Nanobody substitutions against small ribosomal subunit protein bS6

The target was small ribosomal subunit protein bS6 from an unclassified Nitrospirota bacterium.

Target sequence: MPQLYESLFILRPSLADEDIPKMLDKVKATVERAGGTVEHLSNWGKRKLAYEIKQEKKGIYVQLNYRGNGAVVAELERLFRLDDAALKYLTVKVEDNKLPPAATEHAKEPEHGGVQ

Starting nanobody, numbered sequentially along the chain: EVQLVESGGGLVQPGGSLRLSCAASGFTLSLSHIIGWVRRAPGKGEELVAYYIFFFQTTDYADSVKGRFTISADISKNTAYLQMNSLRVEDTAVYYCAKGNLKNGGEFDHWGQGTLVTVSS

Co-folded model of the target and the binder:
């Protein structure tokens, strides 16, 4: 099975609504054209981190899981470097044997009642 | 099942060093995650000691440990670390590994059981 990758990227928050799906389609097409397979794309939408870090990281956050090889990653990252809609990106390899078993995908609060 | 398992705690003299590990199991650390170390000393509330944001590759520390503690993480090993140097008696606490997700604003959503660090002569 080809190597699983995760890319997370930020698009400019000022992108017009009609340009967002065009950019996402371009990302998926780039992966596929380079011989990869998109497994999952999650558009988180516009985010401003509520985290205490002083620098605001506003933008449209997109998480992409795909399979391929180093050439697929290189083509995708070339797209991100050349398109001014992409503000930041990072890609990592994901190992298949570390994926949660099917029964573990659930959100759970601590048993001690840690309500925030 | 999602677990964070801390290890590396113990008894150490002032001035000594310890390295804590936080192994994630039942899920895979990803770029969306934040890993933090939180400690609770007797009679005190929780103190966020350090955190690491994978996507931004950034760290931050509480003033009380800055320059002495170093957080790191290895996504390929599904593990985060806290190197603690120049330990002091006031560092005595139970240390918890915690994770959060940028998708949900970065707030910690899962915690380990903790590992005790005792600094005493």
């Amino acid at each position: 099975m080809p190597q699983l990758y995760e890319s997370l990227f930020i698009l400019r928050p000022s992108l017009a609504d009609e340009d967002i799906p065009k950019m996402l389609d371009k990302v998926k097409a780039t992966v596929e054209r380079a011989g990869g397979t998109v497994e999952h794309l999650s558009n988180w939408g516009k985010r401003k981190l509520a985290y205490e870090i002083k620098q605001e990281k506003k933008g449209i956050y997109v998480q992409l899981n795909y399979r391929g090889n180093g050439a697929v990653v290189a083509e995708l990252e070339r797209l991100f470097r050349l398109d001014d809609a992409a503000l930041k990106y990072l890609t990592v390899k994901v190992e298949d044997n570390k994926l949660p078993p099917a029964a573990t995908e659930h959100a759970k609060e601590p048993e001690h009642g840690g309500v925030q | 099942e999602v677990q964070l398992v801390e290890s590396g705690g113990g008894l150490v003299q002032p001035g000594g060093s310890l390295r804590l590990s936080c192994a994630a199991s039942g899920f895979t650390l990803s770029l969306s995650h934040i890993i933090g170390w939180v400690r609770r000393a007797p009679g005190k509330g929780e103190e966020l000691v350090a955190y690491y944001i994978f996507f931004f590759q950034t760290t931050d520390y509480a003033d009380s440990v800055k320059g002495r503690f170093t957080i790191s993480a290895d996504i390929s090993k599904n593990t985060a670390y806290l190197q603690m140097n120049s330990l002091r008696v006031e560092d005595t606490a139970v240390y918890y590994c915690a994770k959060g997700n940028l998708k949900n604003g970065g707030e910690f959503d899962h915690w380990g059981q903790g590992t005790l660090v005792t600094v005493s002569s």

All structures and binding changes here were computed by modelling each variant's interface, not measured.

The first design made the substitution Gln57Phe in the binder's CDR2, where the glutamine rested against target Leu90. It was predicted to impair binding. The phenylalanine reached only that same leucine, and although binder Tyr51 gained a hydrogen bond to the backbone of target Lys54, binder Leu31 lost its backbone hydrogen bond to target Glu6. The larger ring may have disturbed the seating of CDR1 while burying little extra surface.

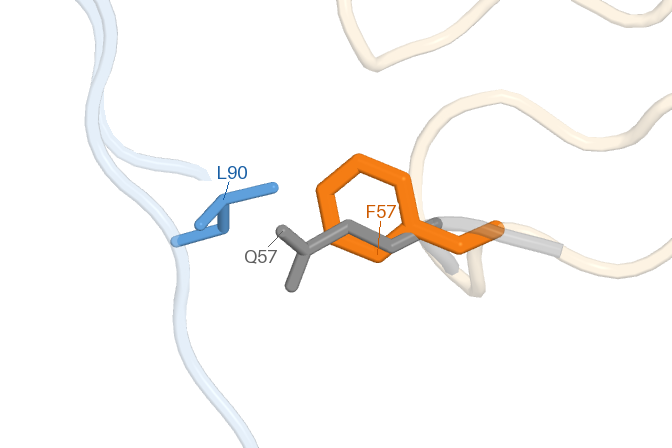
Gln57Phe beside target Leu90, with the old side chain in gray, the new one in orange and the target in blue. The close-ups each come from a single predicted structure, whose polar contacts are dashed; the text counts only contacts that most of the models share.

Phe56Glu, also made on the starting nanobody, replaced a CDR2 ring that lay against target Ile10, Leu49, Lys57 and Lys88. Predicted binding was reduced. The glutamate formed a salt bridge with target Lys57 and a hydrogen bond with target Tyr51, but the binder shifted and lost its hydrogen bonds to target Lys98. The new polar contacts probably did not repay the loss of nonpolar packing.

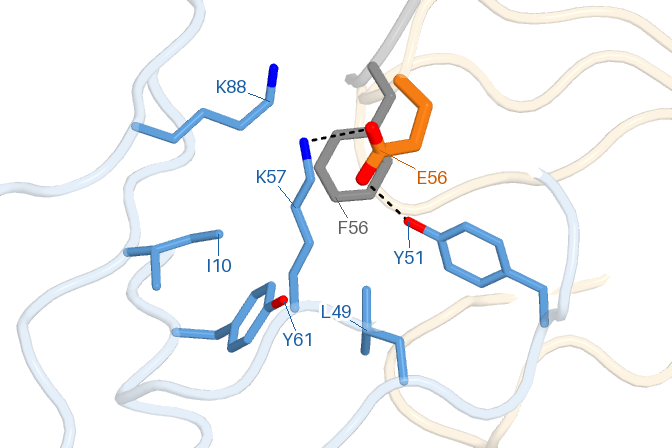
Phe56Glu with target Ile10, Leu49, Tyr51, Lys57 and Lys88.

In CDR3, Lys103Ile changed a lysine that leaned on target Trp44. Predicted binding was essentially unchanged, so the lysine stayed. Isoleucine kept the tryptophan contact and reached target His106 and Ala107, while binder Thr28 lost a hydrogen bond and binder Tyr51 left target Ile53. These gains and losses may have cancelled.

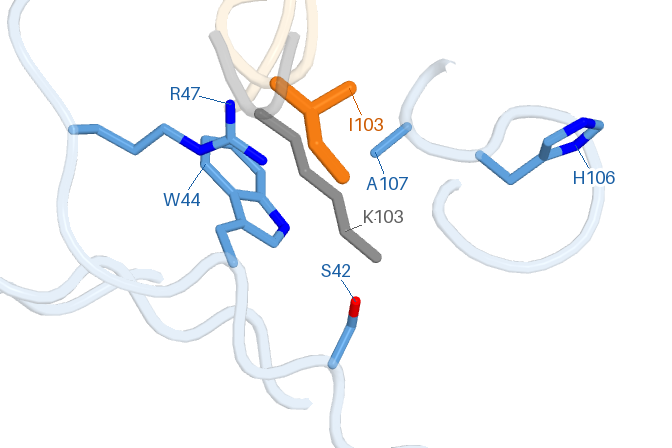
Lys103Ile with target Trp44, His106 and Ala107.

Leu31Arg altered a CDR1 leucine nestled among target Glu6, Leu8, Leu90, Thr91 and Val92, its backbone hydrogen-bonded to the glutamate. The substitution was predicted to destabilize the complex severely, and no reliable binding arrangement emerged. A long, charged side chain was probably too costly to bury on these largely nonpolar strands, even with a glutamate nearby.

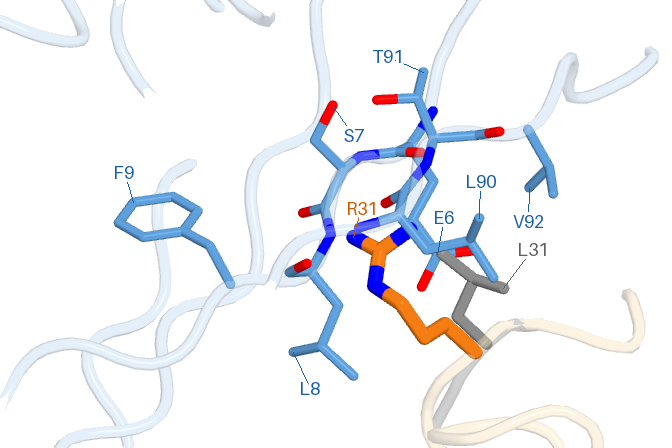
Leu31Arg laid onto the earlier design's pose, with target Glu6, Leu8, Leu90 and Val92.

The next design combined Thr28Ile in CDR1 with Gly106Leu in CDR3. The threonine touched target Lys98 and hydrogen-bonded to its backbone, while the glycine had no consistent partner on the target. The pair outperformed the starting nanobody in silico and became the best design so far. Ile28 settled against target Leu99, and Leu106 made no lasting contact. In the shifted pose, binder Phe56 left target Lys57 and gained target Ala50, Tyr51 and Tyr61, while binder Tyr51 and Ile53 both let go of the target's Ile53. A nonpolar match at position 28 is a plausible reason, but neither substitution was tested alone.

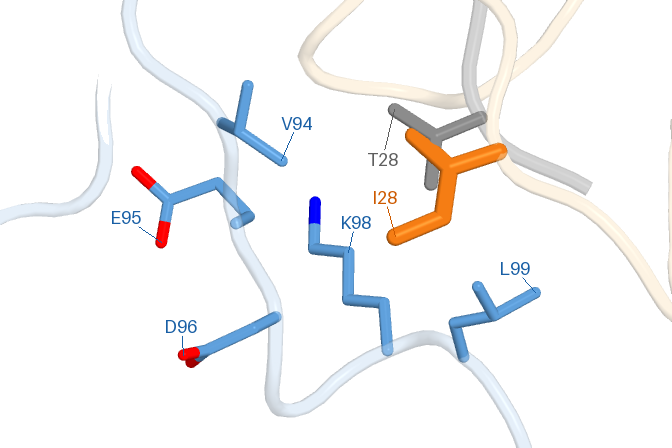
Thr28Ile with target Glu95, Lys98 and Leu99.

On that background, Leu31Phe and His33Lys were made together in CDR1. The leucine occupied the patch around target Leu8, Leu90 and Val92, whereas the histidine had no regular contact. The calculation strongly disfavored this design and could not place the binder with confidence. Phenylalanine may have been too bulky for the site, although the added lysine could also have been responsible.

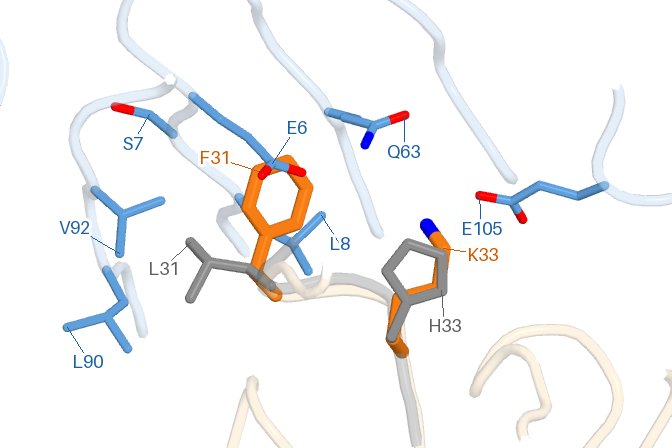
Leu31Phe and His33Lys laid onto the earlier design's pose, with target Glu6, Leu8, Gln63, Leu90 and Val92.

Phe27Ile and Ile28Leu changed neighboring CDR1 residues, of which the phenylalanine only grazed target Leu99 and the isoleucine sat against it. Predicted binding stayed about level, and neither was kept. Ile27 had no persistent contact, and Leu28 moved to target Glu95 as the pose adjusted. This edge of the interface seemed to accept more than one arrangement.

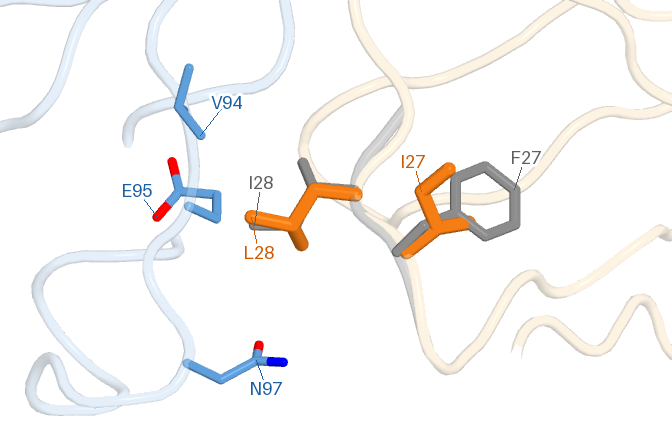
Ile28Leu and Phe27Ile, with the old binder laid onto the new pose, near target Val94, Glu95 and Asn97.

Another design paired Gly26Tyr in CDR1 with Asn104His in CDR3. The glycine brushed target Leu99 and Pro100, and the asparagine had no stable contact. The calculation showed no real preference, leaving the best design so far in place. Tyr26 lay against target Pro100, His104 found no regular partner, and binder Ser30 gained a hydrogen bond to target Glu6. Extra contact with a peripheral loop was apparently worth little.

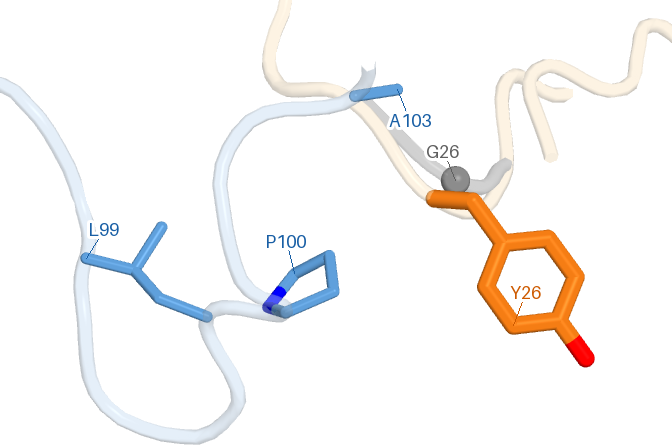
Gly26Tyr with target Leu99, Pro100 and Ala103.

Phe56Tyr added a hydroxyl to the CDR2 ring, which by then touched target Ile10, Leu49, Ala50, Tyr51, Tyr61 and Lys88. It was predicted to improve binding and was carried forward with Ile28 and Leu106. With some movement of the binder, the tyrosine kept all those neighbors except Ile10 and formed hydrogen bonds to target Tyr61 and the backbone of target Ala50. It probably succeeded by satisfying polar groups while preserving the aromatic packing that glutamate had given up.

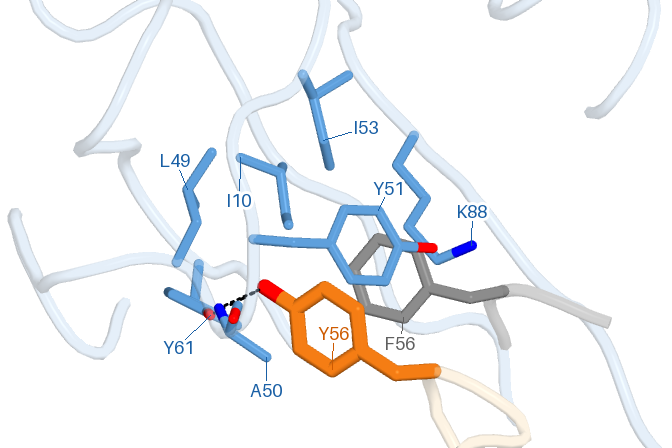
Phe56Tyr with target Leu49, Ala50, Tyr51, Tyr61 and Lys88.

Asn101Pro replaced a CDR3 asparagine in only glancing contact with target Trp44. This design underperformed the best design so far in silico. Proline had no lasting contact, though the pose moved, with binder Ser30 hydrogen-bonding to target Glu6 and binder Lys103 leaning on target Arg47. The contacts did not explain the decline. Proline restricts the backbone and lacks an amide hydrogen, so it may have strained the loop.

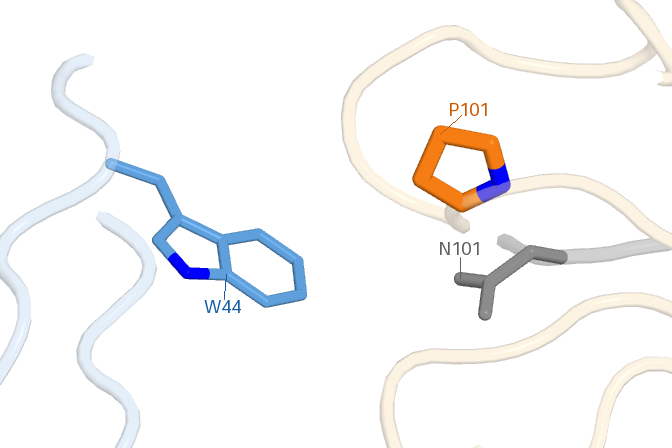
Asn101Pro beside target Trp44.

Tyr56Met and Leu102Tyr came next. The binder's tyrosine packed around target Leu49 and hydrogen-bonded to target Ala50 and Tyr61, while its CDR3 leucine rested on target Trp44. Predicted binding fell sharply, with no dependable pose to inspect. Losing the ring and hydroxyl at position 56 was a likely contributor, but crowding at 102 could not be separated from it.

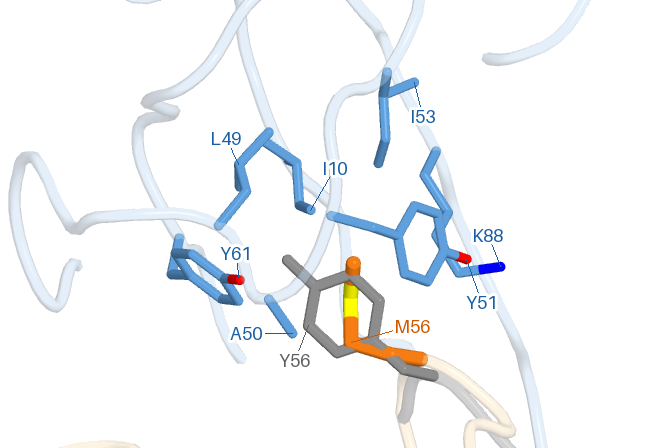
Tyr56Met with target Leu49, Ala50, Tyr51 and Tyr61.

Lys103Glu reversed the charge of a CDR3 residue that lay on target Trp44 and, through its backbone, hydrogen-bonded to target Arg47. Predicted binding was about the same, and lysine was retained. Glutamate preserved both interactions despite a shift in pose. Since isoleucine had also been tolerated, this position appeared to need little more than some hydrocarbon against the tryptophan, whatever the charge.

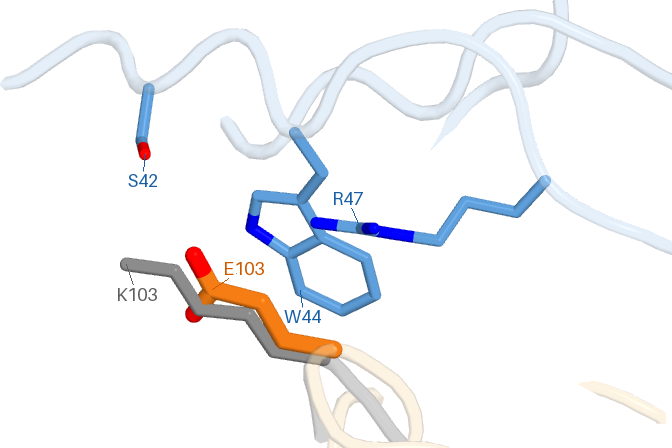
Lys103Glu with target Ser42, Trp44 and Arg47.

Phe55Asn exchanged a CDR2 ring surrounded by target Leu8, Ile10, Tyr61, Lys88, Tyr89 and Leu90 for an amide. It was predicted to impair binding greatly, and the model found no convincing placement for the nanobody. A small polar side chain presumably could not cover this broad hydrophobic face of the sheet.

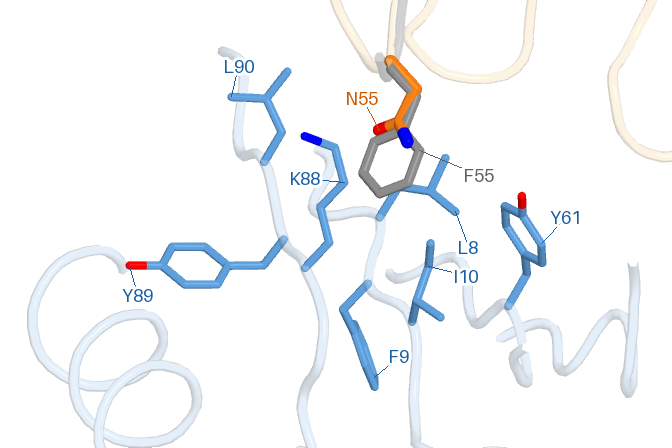
Phe55Asn laid onto the earlier design's pose, with target Leu8, Ile10, Tyr61, Tyr89 and Leu90.

Phe55Gln changed the same sheet-facing ring, this time alongside Leu102Ile at the binder's contact with target Trp44. The pair was heavily disfavored by the calculation, and its pose was too uncertain to yield contacts. Given the asparagine result, losing the ring could have been enough, though the isoleucine may have added to the damage.

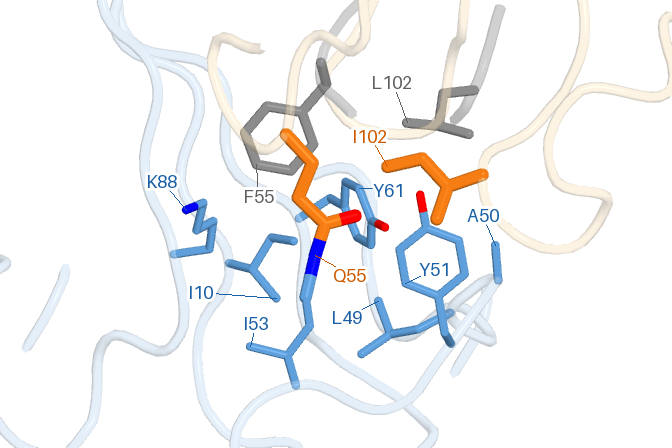
Phe55Gln and Leu102Ile, with target Ile10, Leu49, Tyr61 and Lys88.

Leu102Met put an unbranched side chain in place of the CDR3 leucine on target Trp44. The design performed comparably in silico and was not adopted. Methionine still met the tryptophan in a shifted pose, suggesting that a flexible nonpolar residue of similar size could do the same job.

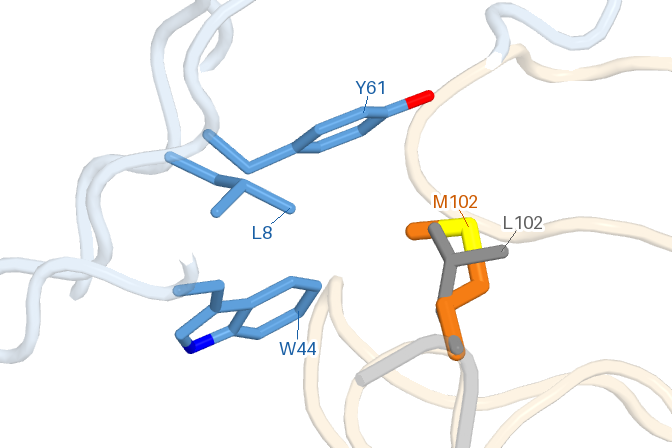
Leu102Met with target Leu8, Trp44 and Tyr61.

Tyr56Lys replaced the CDR2 tyrosine that sat among target Leu49, Tyr51 and Lys88 and hydrogen-bonded to target Ala50 and Tyr61. A large destabilization of the complex was predicted, and no trustworthy pose remained. Lysine probably could not reproduce the ring's flat packing, and it may have brought positive charge too close to target Lys88.

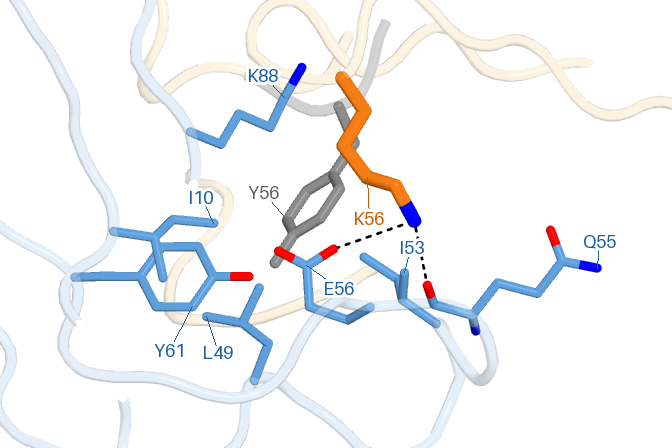
Tyr56Lys with target Ile10, Leu49, Tyr61 and Lys88.

Leu102Ile was then made alone, again changing the binder leucine that touched target Trp44. Predicted binding was reduced, though less than when Phe55Gln accompanied it. Isoleucine kept the tryptophan and added target Tyr61, and binder Thr58 reached target Tyr51 as the pose moved, so the contacts offered no clear explanation. Unlike leucine and methionine, isoleucine branches next to the backbone, which may have suited the loop less well.

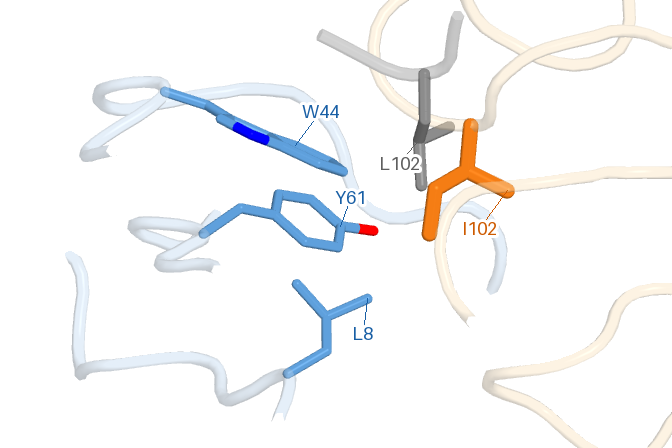
Leu102Ile with target Leu8, Trp44 and Tyr61.

The best design overall carried Thr28Ile, Phe56Tyr and Gly106Leu. It far outperformed the starting nanobody in silico, although its interface was modelled with only moderate confidence.

Final sequence: EVQLVESGGGLVQPGGSLRLSCAASGFILSLSHIIGWVRRAPGKGEELVAYYIFFYQTTDYADSVKGRFTISADISKNTAYLQMNSLRVEDTAVYYCAKGNLKNGLEFDHWGQGTLVTVSS

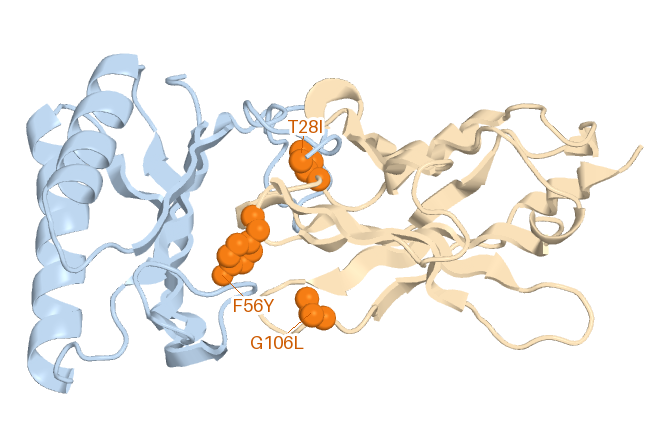
The whole final complex, with the target in pale blue, the binder in pale orange and the side chains that differ from the start as orange spheres.

For this target, the predictions favor a binder that covers the nonpolar face of the sheet using CDR1 and CDR2. Binder positions 31, 55 and 56 appear to carry the interface. The preferred residues are leucine at 31, against target Leu8, Leu90 and Val92, and phenylalanine at 55, across target Leu8, Ile10, Tyr61 and Leu90. At 56, tyrosine is favored, combining ring packing with hydrogen bonds to target Ala50 and Tyr61.

Around that core there is more freedom. Target Trp44 accepts leucine or methionine at binder position 102, and lysine, glutamate or isoleucine at 103. An aliphatic residue at binder position 28 suits the target loop from Glu95 to Leu99, though its predicted benefit was seen only together with binder Leu106.

The calculations argue against arginine at binder position 31, polar amides at 55, either charge at 56, phenylalanine at 57, proline at 101 and isoleucine at 102. Added contacts at the rim, or even a new salt bridge, did not reliably improve predicted binding, so the favored approach is to preserve the hydrophobic core and add polar groups where they can hydrogen-bond without displacing it.